Tuning a minibinder against a HEAT repeat protein

The starting design is a 78-residue minibinder that lays two helices across a largely helical face of its target, a HEAT repeat domain-containing protein from Bacteroidota. Nothing here rests on measurement; every structure and outcome is computed.

Target sequence: MTKAESIKKLLHSNVKEQIVEGLKEFEQHRFVELIPELLHLYEQNDDDINRIIIFLLTNMKQKNGVDILVQSLKTLSSLNKHPELIRVCWENGLNYSSYLDFFAELFTQSSYEIALEAFTVIEENIENANQQQVEACIKVLQNAENNISPMLQSLYKELMLLLEHRINSY

Starting design: MEKESESDKKEKKIKKAEEEIEKIVERYSKRVDKLLKLLEESEKEGNEEEAEEIIKALIDLIEDMYGRLGFVLKRYLE

Predicted structure:
């Protein structure tokens, strides 16, 4: 049994102490392929486990974990209940510029808290983005303009100004 | 090869915790400042729905910050 398989087995146990042991082993080895398992655990809504998961993801330094994390967030049906999982994406300091369109979609379809976190990910990553990535982000926001909740109008305006300013710098 | 002492390991944990605490405080302070600015603007424009959501976001942010700080400090005890 590989170390990653051993850790995965601990994370799948129904015993909280074993899950916590698996998370400690994850912290030491940081196998990015196990990120989907962390998000599955997150949906079990145990506050102690979830604080550990947020800490692990916030302190993720592996650049190759970005794609896996974003794909896991895209499949997480409860993402709209967890603004803190989006917050990870601007706290860990990794490069999310390839996913600005995803965060723009989250912004347009979500509560104020989710929209604020998505806005912040875009803001923190905009200097790393190329022109095509910024244009794709703008297109998502423009297509949704007539459906933006009144409570998001100030944030929407600020986000569009940020993106338009970046476009003019290419 | 020199083994790292328990005192050295504890000093490294404390330094990492200090760095994480500083990051949390700095980031959350910036977020609070931004939300307070947005709240002022929403009140000026009479957007009560946005103002209410901003207040909820501020409360949630403060609660999240305290939870995050508490978790970092708790790690010293382990």
């Amino acid at each position: 049994m590989t170390k990653a398989e051993s850790i995965k087995k601990l994370l799948h146990s129904n015993v909280k102490e074993q899950i916590v042991e698996g998370l400690k082993e994850f912290e030491q080895h940081r196998f990015v392929e196990l990120i989907p398992e962390l998000l599955h655990l997150y949906e079990q809504n145990d506050d102690d486990i979830n604080r550990i998961i947020i800490f692990l993801l916030t302190n993720m330094k592996q650049k190759n974990g970005v794609d896996i994390l974003v794909q896991s967030l895209k499949t997480l049906s409860s993402l709209n209940k967890h603004p803190e999982l989006i917050r990870v994406c601007w706290e860990n300091g990794l490069n999310y510029s390839s996913y600005l369109d995803f965060f723009a979609e989250l912004f347009t379809q979500s509560s104020y808290e989710i929209a604020l976190e998505a806005f912040t990910v875009i803001e923190e990553n905009i200097e790393n983005a190329n022109q095509q990535q910024v244009e794709a982000c703008i297109k998502v926001l423009q297509n949704a303009e007539n459906n933006i909740s009144p409570m998001l109008q100030s944030l929407y305006k600020e986000l569009m100004l940020l993106l338009e300013h970046r476009i003019n710098s290419y | 090869m020199e083994k790292e002492s328990e005192s050295d390991k504890k000093e490294k944990k404390i330094k990492k915790a200090e760095e994480e605490i500083e990051k949390i405080v700095e980031r959350y302070s910036k977020r609070v400042d931004k939300l307070l600015k947005l709240l002022e603007e929403s009140e000026k424009e009479g957007n009560e729905e946005e103002a209410e959501e901003i207040i909820k976001a501020l409360i949630d942010l403060i609660e999240d910050m305290y939870g995050r700080l508490g978790f970092v400090l708790k790690r010293y005890l382990e």

Target residues are always labelled as such, and all others belong to the binder. On helix 1, R31 lies against target W90 and pairs with target E117, while L35 and L38 meet target L116 and L155. Helix 2 runs from target M151 and Y112 to target F55, forming salt bridges through D64, R68 and R75. Each variant is built on the template, meaning the best design so far.

The first variant is E50->K + R68->Y. E50 touches target M151 and S154, and R68 rests on target I54 while pairing with target E91. Carrying these replacements, the binder is predicted to attach much less firmly. K50 keeps the old contacts, but Y68 shifts to target F55 and N59, so the lost salt bridge is a plausible cause.

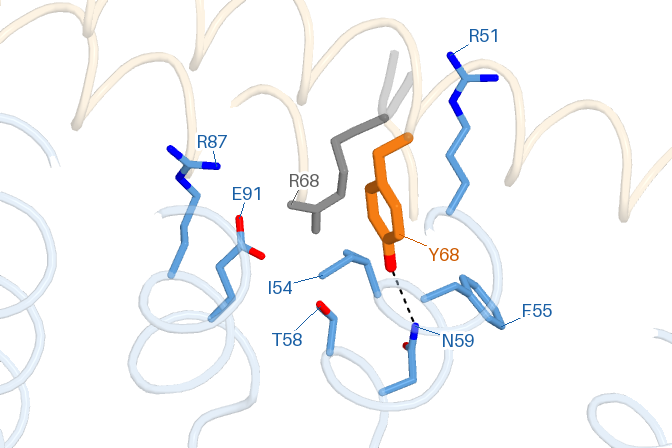
R68->Y near target I54, F55, N59 and E91, with the old side chain gray, the new one orange and target residues blue. Only one of the repeated predictions is pictured each time, with dashes for its possible hydrogen bonds; the text goes by what most predictions agree on, which may be fewer bonds.

In L38->I + F71->A, the leucine starts against target L155 and the ring against target R51, I52 and F55. Predicted binding drops sharply. I38 only grazes the target and A71 has no lasting contact, suggesting that hydrophobic packing suffers at both sites.

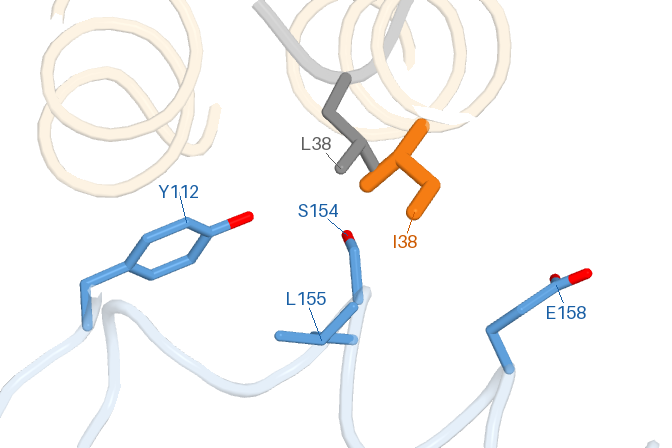
L38->I beside target Y112, S154 and L155.

E53->V + D64->E alters a glutamate lying on target Y112 and M151 and an aspartate paired with target R87. As I read the prediction, this is roughly a non-event for binding. Both new residues keep those partners, which may explain it; an added salt bridge from E64 to target R51 brings no evident net benefit.

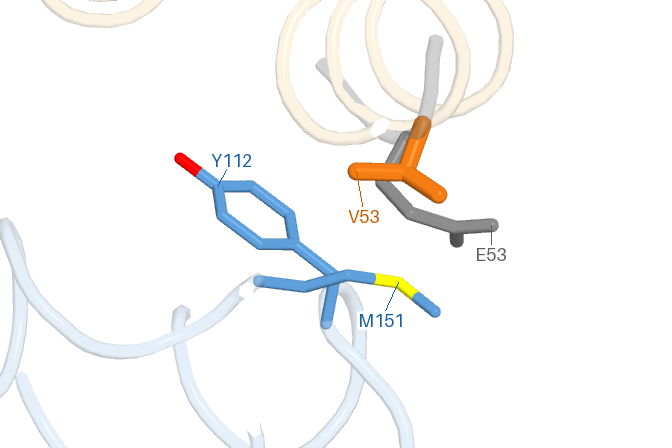
E53->V beside target Y112 and M151.

In E20->F + K37->Y, E20 leans on target F55, while K37 has no stable partner. With this pair, the modelled binder may well bind more avidly, and it becomes the template. F20 meets target F55 and N59, and Y37 hydrogen-bonds to target E158. A ring probably suits an aromatic neighbour better than a carboxylate does, though either replacement could supply the gain.

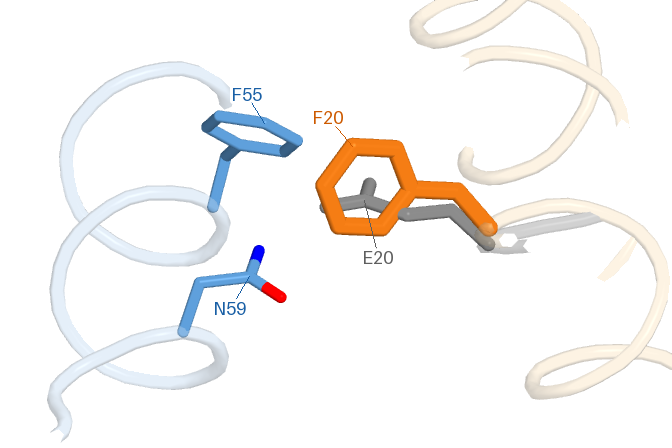
E20->F beside target F55 and N59.

L35->E + D60->E changes the leucine on target L116 and an aspartate close to the like-charged target E113. The change is computed to be strongly affinity-reducing. No reliable binding arrangement emerges, so new contacts cannot be read. A charge at a hydrophobic contact is probably costly, and the longer acid may add repulsion.

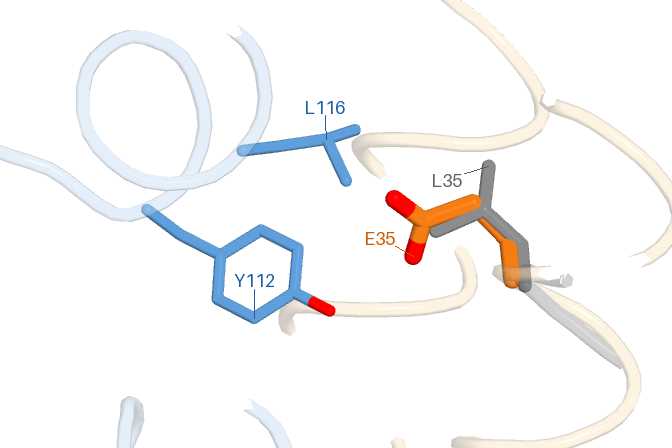
L35->E, overlaid on the template's pose, near target Y112 and L116.

In S42->L + E50->A, the serine only brushes target S154, whereas E50 hydrogen-bonds to it and lies along target M151. Relative to the template, the pair is expected to be detrimental. L42 and A50 make only glancing contacts, so the leucine apparently cannot make up for what the shortened side chain gives away.

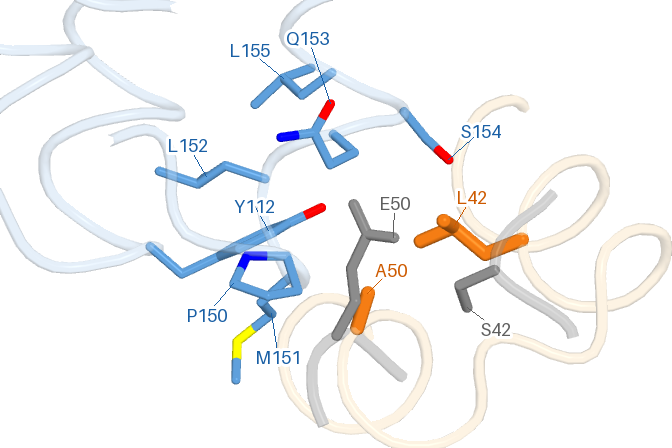
S42->L + E50->A near target Y112, M151 and S154.

Next is K34->R + E49->L. K34 rests on target F119 and pairs with target E158, and E49 touches target M151. The binder is predicted to attach with about equal firmness. R34 stays on target F119 and pairs with target E123 instead, while L49 skims target M151. One salt bridge seems to substitute for another.

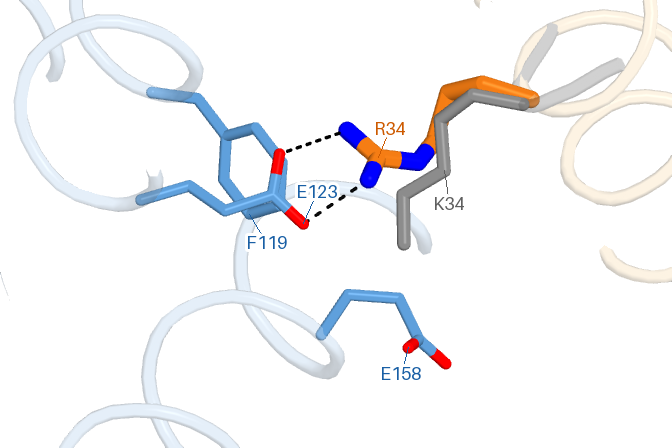
K34->R among target F119, E123 and E158.

K34->H + F71->T replaces that same lysine and the ring spanning target R51, I52 and F55. Computed binding drops. H34 keeps target F119 but offers target E158 only a hydrogen bond, and T71 reaches target F55 alone. Both the lost charge pair and the reduced packing could contribute.

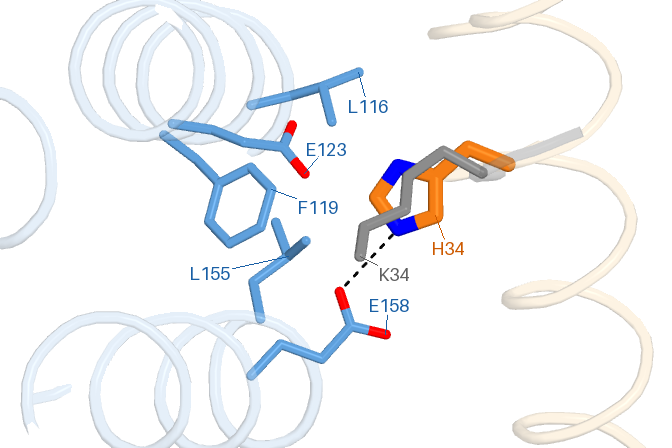
K34->H near target F119, E123 and E158.

In R31->E + N47->H + D60->E, R31 engages target W90, L116, E117 and T120, the loop residue N47 hydrogen-bonds to the backbone of target P150, and D60 sits near target E113. The way I see it, the prediction is a large loss for binding. The complex has no trustworthy pose. Turning the partner of target E117 into another acid is a likely problem, though it is not tested alone.

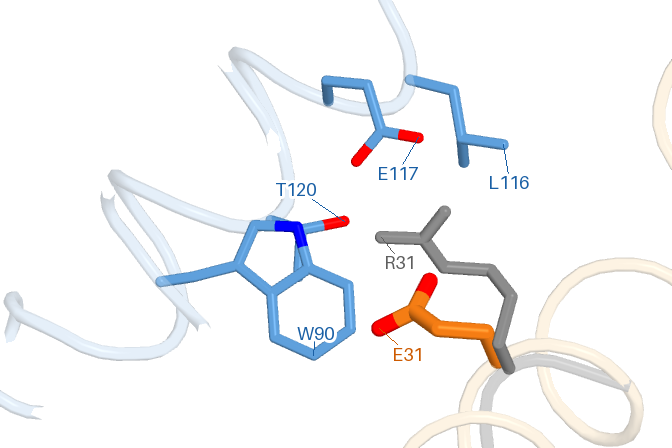
R31->E, overlaid on the template's pose, near target W90, E117 and T120.

F20->H + E50->R + I54->V changes residues touching, respectively, target F55 and N59, target M151 and S154, and target Y112. With all three, the binder is predicted to bind more avidly, and this becomes the template. H20 retains target F55, V54 retains target Y112, and R50 spans target Y112 and M151 while hydrogen-bonding to target S154. Elsewhere, Y28 settles against target R87 and W90. Arginine's reach may help, but the credit cannot be divided.

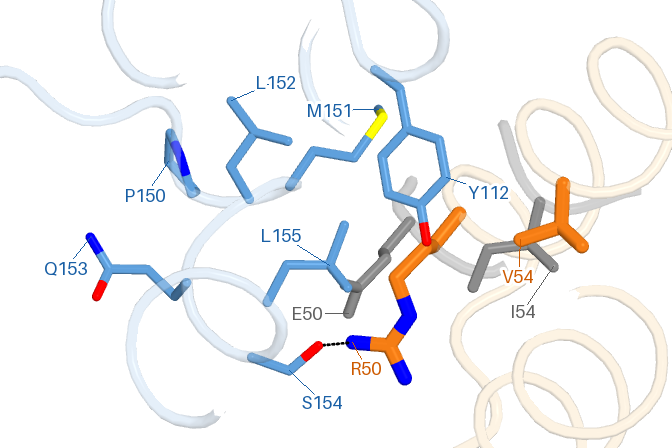
E50->R + I54->V near target Y112, M151 and S154.

R31->L + R68->G + R75->W replaces arginines paired with target E117, E91 and E27, respectively. In the model, this change is strongly affinity-reducing, and the binder finds no dependable placement. Removing these salt bridges is the likely reason, and glycine may also loosen helix 2.

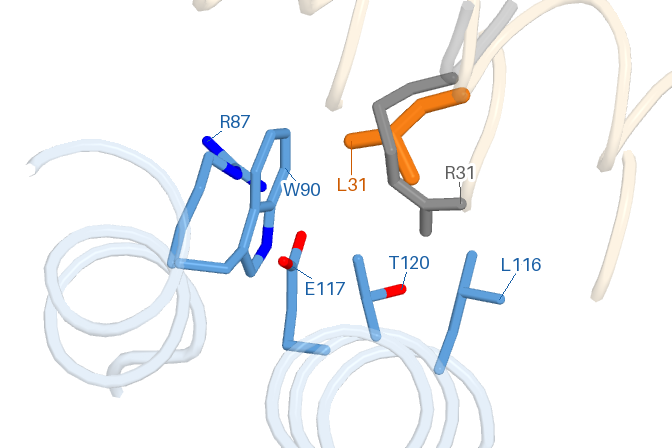
R31->L near target W90, E117 and T120.

In R31->Y + E49->I + E53->A, R31 contacts target W90, E117 and T120, both glutamates lie on target M151, and E53 also meets target Y112. The combination is expected to be highly detrimental relative to the template. Its pose is uncertain, but tyrosine lacks arginine's charge and alanine offers little surface, and either could matter.

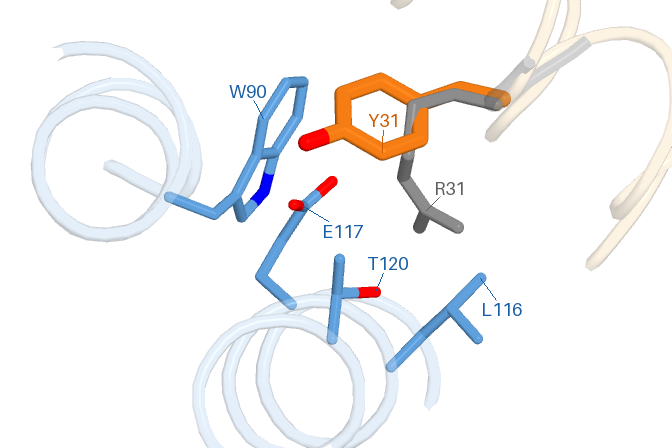
R31->Y, overlaid on the template's pose, near target W90, E117 and T120.

I24->F + E53->R + R75->M involves an isoleucine grazing target E91, the glutamate on target Y112 and M151, and the arginine on target E27 and F55. Carrying these, the binder is predicted to attach far less firmly. Without a credible pose, contacts cannot explain why; crowding, charge reversal and a lost salt bridge are all candidates.

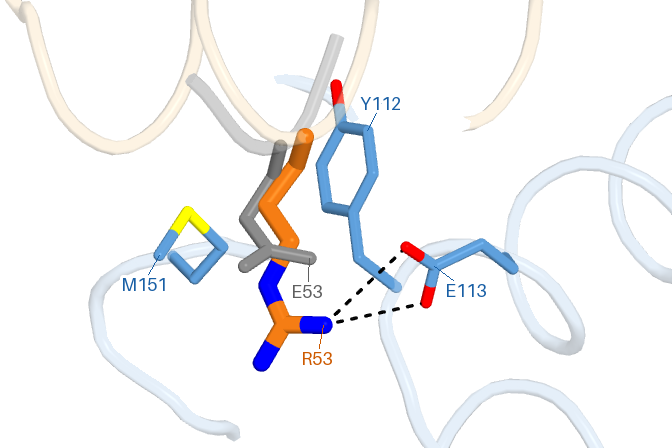
E53->R near target Y112, E113 and M151.

In H20->F + V32->I, the histidine touches target F55 and the valine has no persistent target contact. Predicted binding rises, making this the template. F20 regains target N59 alongside target F55, and R31 switches its salt bridge from target E117 to target E124. Phenylalanine plausibly packs better here, although I32, still without a target partner, could act through the binder's own fold.

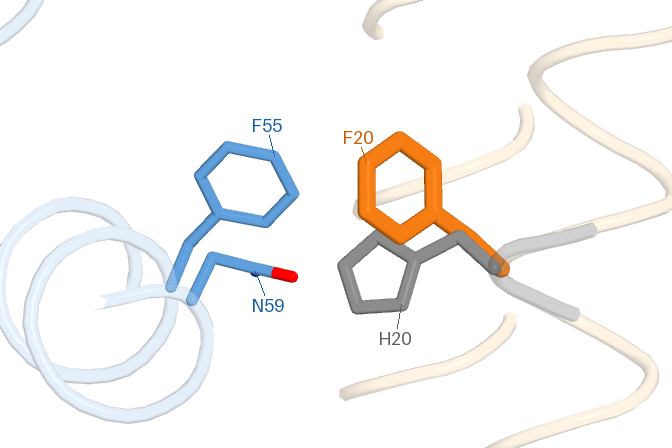
H20->F beside target F55 and N59.

In D64->R + G67->D + R75->W, D64 pairs with target R51 and R87, G67 scarcely reaches target R51, and R75 pairs with target E27 while resting on target F55. I read the computed result as a large loss for binding. D67 picks up target R51, and W75 spreads over target K24, E27, I52 and F55, but R64 now faces the positive target R87. Repulsion and broken salt bridges probably outweigh the new contacts.

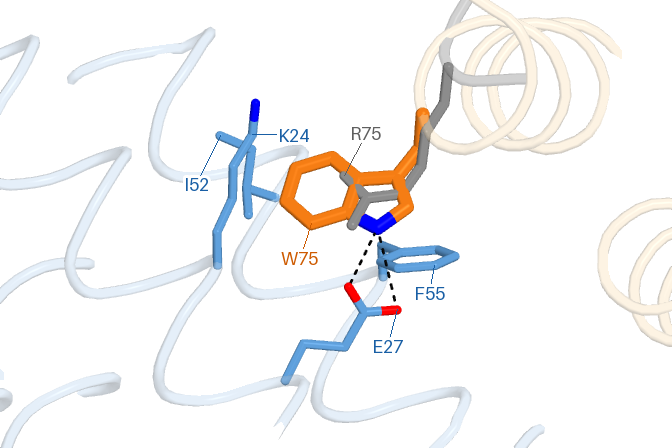
R75->W among target K24, E27, I52 and F55.

L38->I + R50->D changes the leucine on target L155 and the arginine across target Y112 and M151. With this pair, the modelled binder may well bind far less avidly. Both new residues make only faint contact, presumably because aspartate is too short and isoleucine branches too near the backbone.

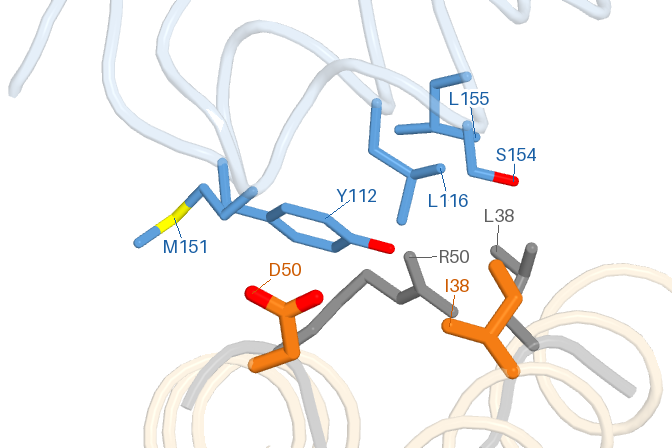
L38->I + R50->D near target Y112, M151 and L155.

The best design overall is the template produced by H20->F + V32->I. It differs from the start by E20->F + V32->I + K37->Y + E50->R + I54->V and is predicted to bind far better, with a confidently modelled interface.

Final design: MEKESESDKKEKKIKKAEEFIEKIVERYSKRIDKLLYLLEESEKEGNEERAEEVIKALIDLIEDMYGRLGFVLKRYLE

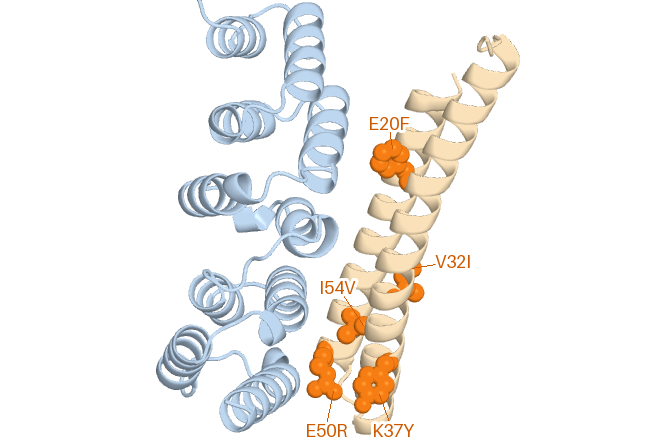
The final complex, with the target pale blue, the binder pale orange and side chains that differ from the start as orange spheres.

For this target, the predictions favor hydrophobic packing at both ends of the interface and matched charges along it, though no replacement is tested alone. Around target F55, they favor phenylalanine at binder positions 20 and 71. Toward the other end, they favor leucine at 35 and 38 against target L116 and L155, and a long side chain such as arginine at 50 across target Y112 and M151, with valine acceptable at 53 and 54. The preferred charges are arginine at 31, 68 and 75 and lysine or arginine at 34, all facing target glutamates, plus an acid at 64 facing target R51 and R87. They disfavor variants that shrink 50 or 71, put isoleucine at 38 or a charge at 35, reverse the charge at 53 or 64, or remove the salt-bridging arginines, even for a bulkier residue that touches more of the target.